Target, a sulfurtransferase from Pseudomonadota: MTGCAKNEGWFQPLVPVPGVTPVGEAEMLHALNDPDAMVVDMRSMPEFLAATIPTAVNIPFTEVALRMNDLGCDKAADGKWNCTKAKKLYAFCNGPVCPQSPIAIRAITRDGFPANKIFYYRGGMLDWMALGLTTQPGEF

Starting binder, a 113-residue nanobody: QVQLQESGGGLVQAGGSLRLSCAASGNSFLLNRMGWYRQAPGKEREFVAAIYRSGITFYADSVKGRFTISRDNAKNTVYLQMNSLKPEDTAVYYCASRGGKYWGQGTQVTVSS

This is the structural model for those sequences.
Amino acid sequence: MTGCAKNEGWFQPLVPVPGVTPVGEAEMLHALNDPDAMVVDMRSMPEFLAATIPTAVNIPFTEVALRMNDLGCDKAADGKWNCTKAKKLYAFCNGPVCPQSPIAIRAITRDGFPANKIFYYRGGMLDWMALGLTTQPGEF
Amino acid sequence: QVQLQESGGGLVQAGGSLRLSCAASGNSFLLNRMGWYRQAPGKEREFVAAIYRSGITFYADSVKGRFTISRDNAKNTVYLQMNSLKPEDTAVYYCASRGGKYWGQGTQVTVSS
Repeated sequence: MTGCAKNEGWFQPLVPVPGVTPVGEAEMLHALNDPDAMVVDMRSMPEFLAATIPTAVNIPFTEVALRMNDLGCDKAADGKWNCTKAKKLYAFCNGPVCPQSPIAIRAITRDGFPANKIFYYRGGMLDWMALGLTTQPGEF
Repeated sequence: QVQLQESGGGLVQAGGSLRLSCAASGNSFLLNRMGWYRQAPGKEREFVAAIYRSGITFYADSVKGRFTISRDNAKNTVYLQMNSLKPEDTAVYYCASRGGKYWGQGTQVTVSS
């Protein structure tokens, strides 16, 4: 779990789960103003609070599978997730060696989130900042 | 698009309590995260509390232990129970969604000493 803040991790695959769409900054910029898109910063809360992508909400990767109702899913009486109303999820962490969003993506797709609604911004905060794009302090 | 309507503000003496309500309507996807911000005269708007549909809550340090945020997902209504109020809590309180991108008109809270 330490690869995100240090360049000690493994390069993550472009497509963590079949059906997930890899995206770059152009798609992320579009998502900022799309009412059917949720931009989720899957890093730690301190990292999010210090600087994040505008409009992002913070759901740390360790919490996301427990918080799928925050992604637009409903928990059925049998305890399984119903994600038929889920909309587009744009997921990111620090960059290509950061396993946090891929781990979360694999966990939520295993639990019923539709892979074709997931957009993986592999470039993450590293790419966003290197391109000089606007960041903001995170807001809960 | 969302619509947010605050209520429950008023004048209260220090040490007292108030309960604010925020009735929300519109795109439910945008209401997954809701919260309260406040703005005192001459100051920037500041975060007070937030609650997610999952029930996870966050509080500003200045209100922890005194304020409690809750929500009724069936009614799309968010509440802020404010106890042990201090004059420095005097502000216009705004209901907000999606990290403050959508705001209500605000409700005045005035705490007299």

Numbering is sequential along each chain, with no antibody scheme. In the starting model, the binder's CDR1 lay against target Asp36, Ala37, Met38 and Lys87, where loops meet a strand. CDR2 reached target Arg67 and the helical Asp70 and Met45, while CDR3 bonded to the backbone of target Leu32 and Ala37. Framework and CDR residues together surrounded the target's C-terminal Glu139 and Phe140. All structures and binding effects here are model predictions, not experimental findings.

## Design 1: I56Y

I56Y in CDR2 gave a far lower predicted affinity than the starting design. Ile56 had rested against target Arg67, but the tyrosine version could not be placed reliably. The longer ring may not fit a space that suited a compact, branched side chain.

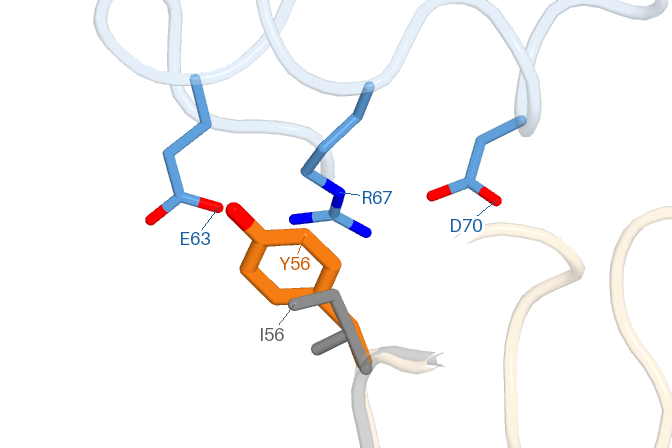
I56Y near target Glu63, Arg67 and Asp70, with the old side chain gray, the new one orange and target residues blue. Only one of the repeated predictions is pictured each time, with dashes for its possible hydrogen bonds; some don't hold up in repeat predictions, and the text doesn't count them.

## Design 2: F29L

F29L in CDR1 was expected to reduce affinity sharply. Phe29 had covered target Asp36, Ala37, Met38 and Lys87, and leucine left no trustworthy binding arrangement. Greasiness alone was apparently insufficient, so the broad, flat ring probably mattered.

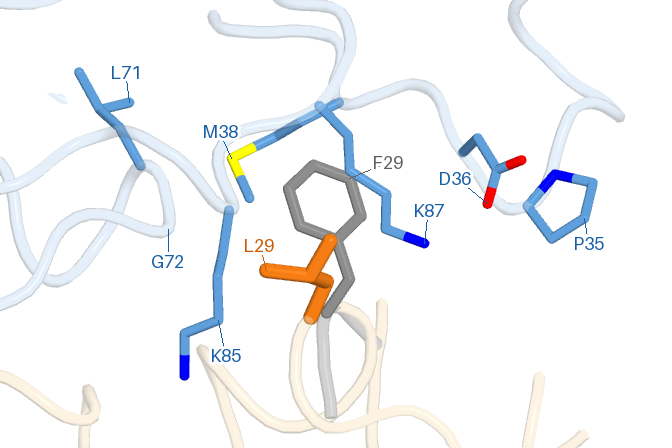
F29L laid onto the earlier design's pose, near target Asp36, Met38 and Lys87.

## Design 3: M34I

Predicted affinity rose with M34I in CDR1, making this the current lead. Neither side chain touched the target consistently. Elsewhere, binder Asn27 gained a hydrogen bond to the backbone of target Pro35, while binder Arg33 and Ala50 lost some contacts. Position 34 usually faces a nanobody's core, so isoleucine may have adjusted the loop from underneath.

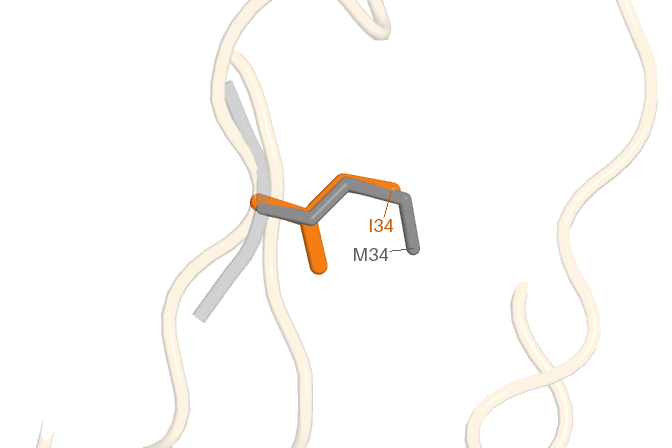
M34I, with no target residue close enough to draw.

## Design 4: R53W

R53W in CDR2 was expected to enhance affinity and was carried forward. Arg53 had formed a salt bridge with target Asp74 and hydrogen bonds to the backbone of Asn69 and Cys73. Tryptophan gave these up, keeping only the bond from its own backbone to target Asp70, and binder Arg98 gained packing against target Met38. The contacts do not readily explain the gain, though exposed polar bonds often earn little because water competes for them.

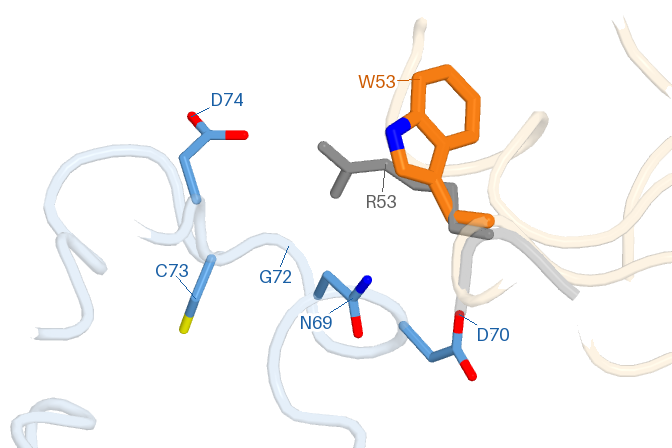
R53W beside target Asn69, Asp70, Cys73 and Asp74.

## Design 5: F58R

With F58R in CDR2, predicted affinity fell far below the current lead's. Phe58 had sat against target Met45 and Phe140, whereas the arginine version had no dependable docking. A charged group was probably a poor partner for those two nonpolar side chains.

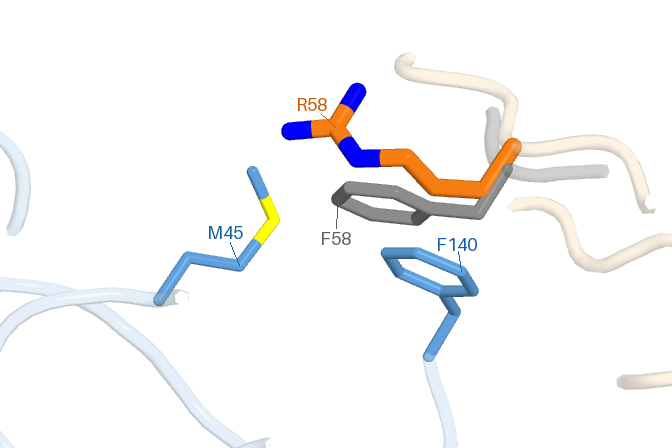
F58R next to target Met45 and Phe140.

## Design 6: F29M

F29M lowered predicted affinity. Methionine held none of the ring's contacts with target Asp36, Ala37, Met38 and Lys87. Binder Arg98 also shifted, leaving target Met38 and Val57 for the backbone of Ala31 and Asp34. As with leucine, a nonaromatic side chain seemed unable to anchor CDR1.

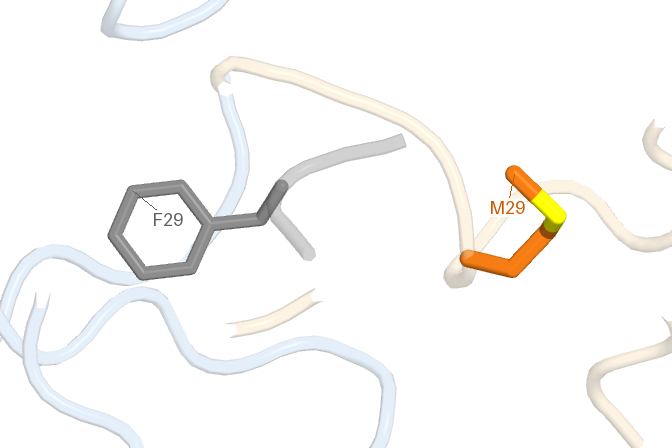
F29M with the old binder laid onto the new pose, and no target residue near enough to draw.

## Design 7: T57A

T57A in CDR2 had higher predicted affinity and joined M34I and R53W in the current lead. Neither residue made a lasting target contact, so the interface offers no explanation. An indirect effect through neighboring Ile56 and Phe58 is possible.

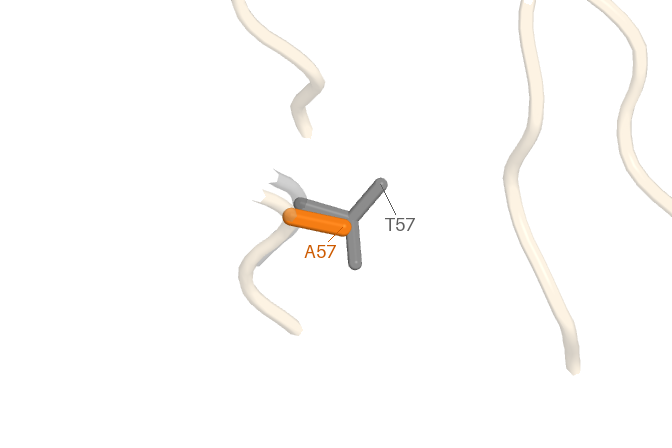
T57A, with no target residue within drawing range.

## Design 8: N32R

N32R in CDR1 was expected to reduce affinity greatly. Asn32 had hydrogen-bonded to the backbone of target Asp70. Arginine instead reached the backbone of target Asn69 and Cys73, leaned on Gly72 and paired with Asp74. Binder Arg33 and Ala50 gained packing, but Arg98 lost its packing on target Met38 and Val57. The new contacts apparently could not repay the loss of a short, well-placed bond and that packing.

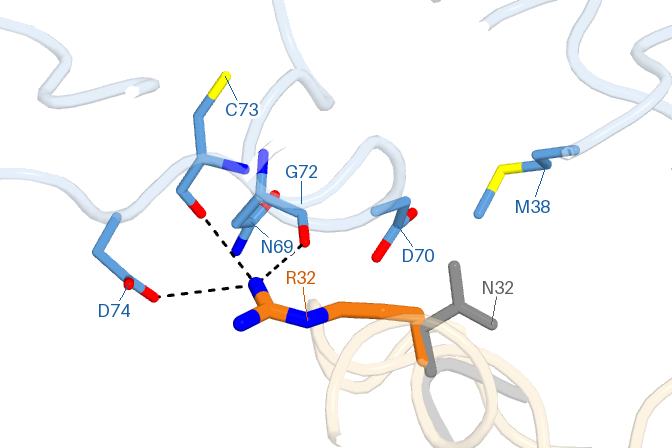
N32R among target Met38, Asn69, Asp70, Gly72, Cys73 and Asp74.

## Design 9: L30M and K101Y

Pairing L30M in CDR1 with K101Y in CDR3 left predicted affinity about the same, and neither was kept. Both original residues had only grazed the target. Met30 now lay against target Pro35 and Asp36, and Tyr101 against target Asn33, bonding to its backbone. Meanwhile, binder Phe29 slid from target Asp36 and Ala37 toward Leu71 and Gly72, so gains and losses may have canceled.

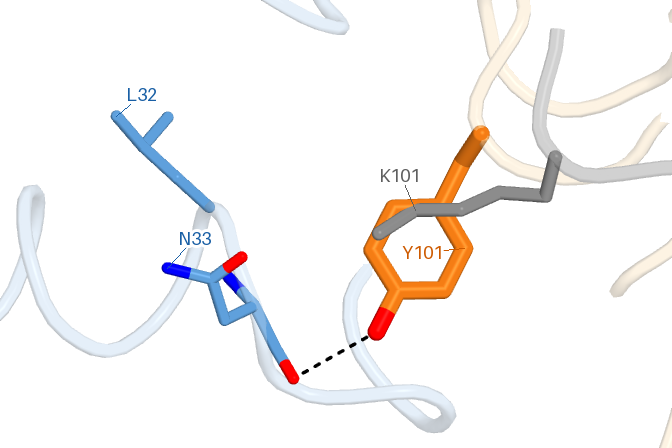
K101Y beside target Leu32 and Asn33.

## Design 10: W53N

Predicted affinity was lower with W53N. Asparagine kept the backbone bond to target Asp70 and added a hydrogen bond to the backbone of Asn69. Arginine had bonded there too and also trailed tryptophan, suggesting that a large ring suited this position better than extra polar bonds.

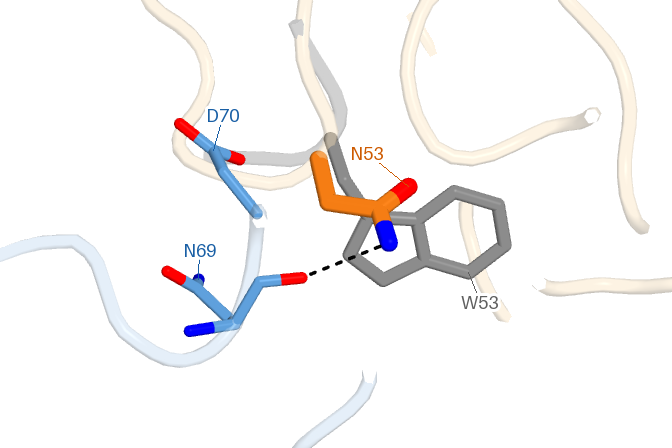
W53N beside target Asn69 and Asp70.

## Design 11: L30D and F58I

Together, L30D and F58I cut predicted affinity steeply, and the model found no convincing complex. Leu30 had brushed target Pro35, and Phe58 had contacted target Met45 and Phe140. Aspartate could have been repelled by nearby target Asp36, or the ring could have been missed, but this pair could not separate the two.

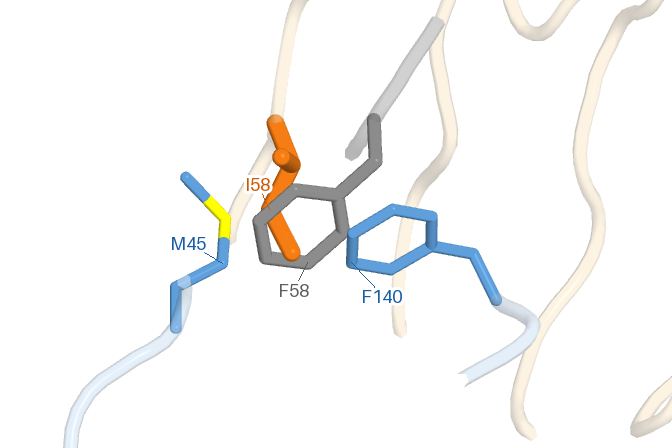
F58I near target Met45 and Phe140.

## Design 12: K101L

K101L made no real difference to predicted affinity, so lysine stayed. Leucine traded glancing contact with target Leu32 and Asn33 for packing against Pro35. A positive charge was apparently not essential here.

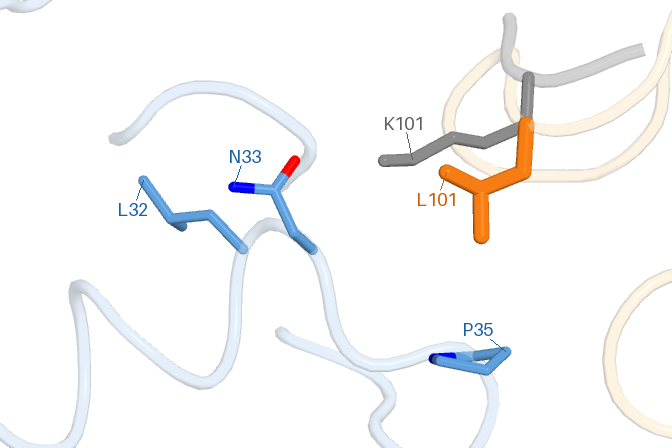
K101L near target Leu32, Asn33 and Pro35.

## Design 13: R98Y and K101T

The CDR3 swaps R98Y and K101T were expected to reduce affinity substantially. Arg98 had lain across target Met38 and Val57, while Lys101 was only lightly engaged, and the new version lacked a reliable pose. Losing Arg98 is the likelier cause, although neither swap was tested alone.

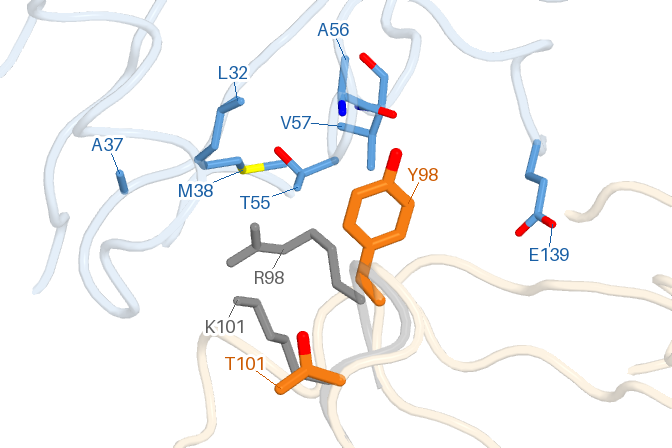
R98Y and K101T laid onto the earlier design's pose, near target Leu32, Ala37, Met38 and Val57.

## Design 14: Y59T and K101R

Y59T in CDR2 plus K101R gave higher predicted affinity, and both entered the current lead. Tyr59 had scarcely reached target Phe140, and threonine made no persistent contact. Arg101 went beyond lysine's light touch, bonding to the backbone of target Leu32 and Asn33 and resting on Pro35. Arginine's several hydrogen-bond donors plausibly suit the exposed carbonyls at this helix end, but the credit belongs to the pair.

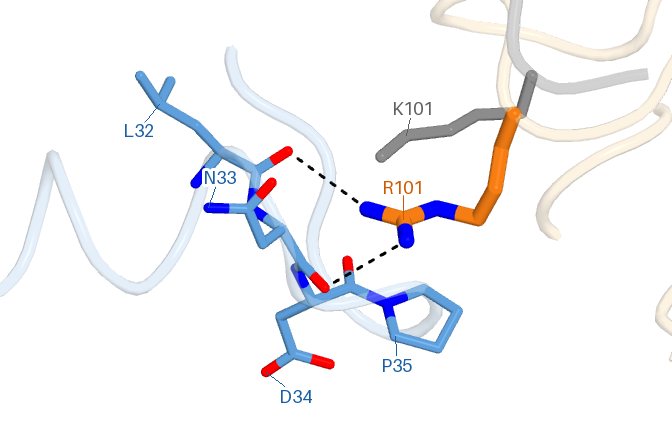
K101R beside target Leu32, Asn33, Asp34 and Pro35.

## Design 15: F58I

On its own, F58I was expected to reduce affinity. Isoleucine retained target Met45 but lost Phe140, as did binder Phe47. Binder Tyr37 shifted onto Phe140 and gave up its hydrogen bond to target Glu139. The phenylalanine ring seemed necessary to span both nonpolar partners.

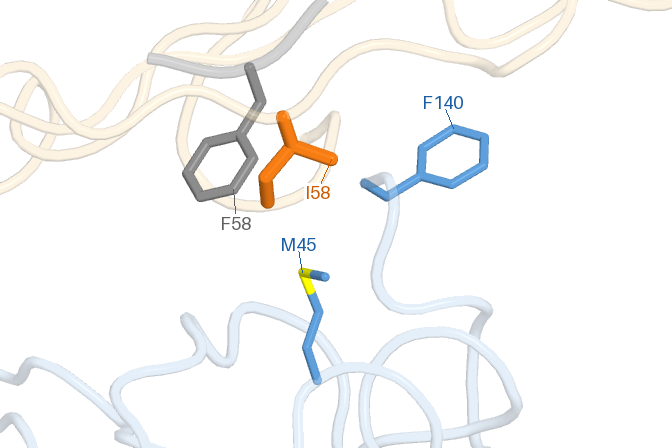
F58I with target Met45 and Phe140.

## Design 16: R101G

Predicted affinity dropped a long way with R101G. Glycine lost the bonds to target Leu32 and Asn33 and the packing on Pro35. Since the lightly engaged lysine had been tolerated, added flexibility in CDR3 may also have contributed.

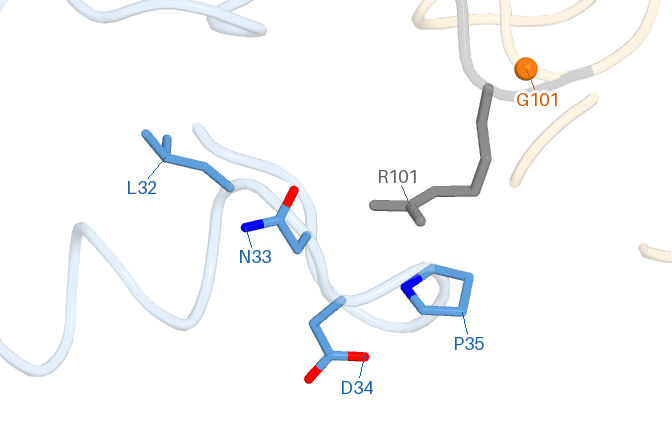
R101G near target Leu32, Asn33, Asp34 and Pro35.

## What this target wants

Design 14 was the best overall, carrying M34I, R53W, T57A, Y59T and K101R, with a confidently modeled interface and far higher predicted affinity than the start.

Final sequence: QVQLQESGGGLVQAGGSLRLSCAASGNSFLLNRIGWYRQAPGKEREFVAAIYWSGIAFTADSVKGRFTISRDNAKNTVYLQMNSLKPEDTAVYYCASRGGRYWGQGTQVTVSS

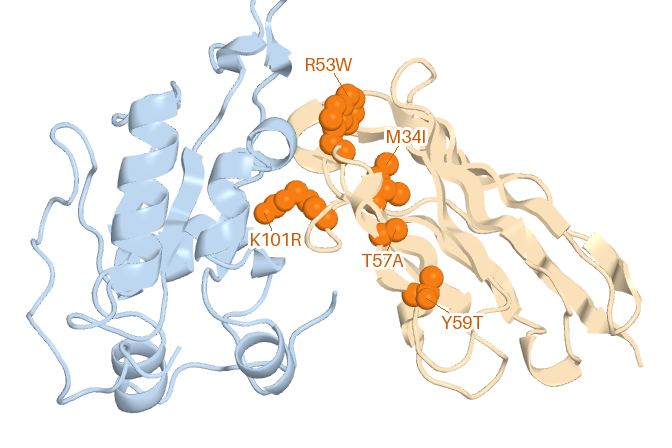
The final complex, with the target pale blue, the binder pale orange and changed side chains as orange spheres.

The predictions favor two aromatic anchors on the binder: Phe29 over target Asp36 to Met38 and Lys87, and Phe58 across target Met45 and Phe140. They favor short Asn32 at the backbone of target Asp70, compact Ile56 against Arg67, and tryptophan at binder position 53. In CDR3, the preferred design had Arg98 over target Met38 and Val57, and Arg101 capping target Leu32 and Asn33. Binder Arg33, Tyr37 and Phe47 held the target's C-terminus and Ser54 bonded to Asp70, though none was varied. Away from the contacts, Ile34 and Ala57 were favored.

The predictions argue against aliphatic replacements for either anchor, arginine at binder position 58, tyrosine at 56 and glycine at 101. They also discourage reaching for target Asp74 with arginine, since at both binder positions 32 and 53 the version without that salt bridge had higher predicted affinity.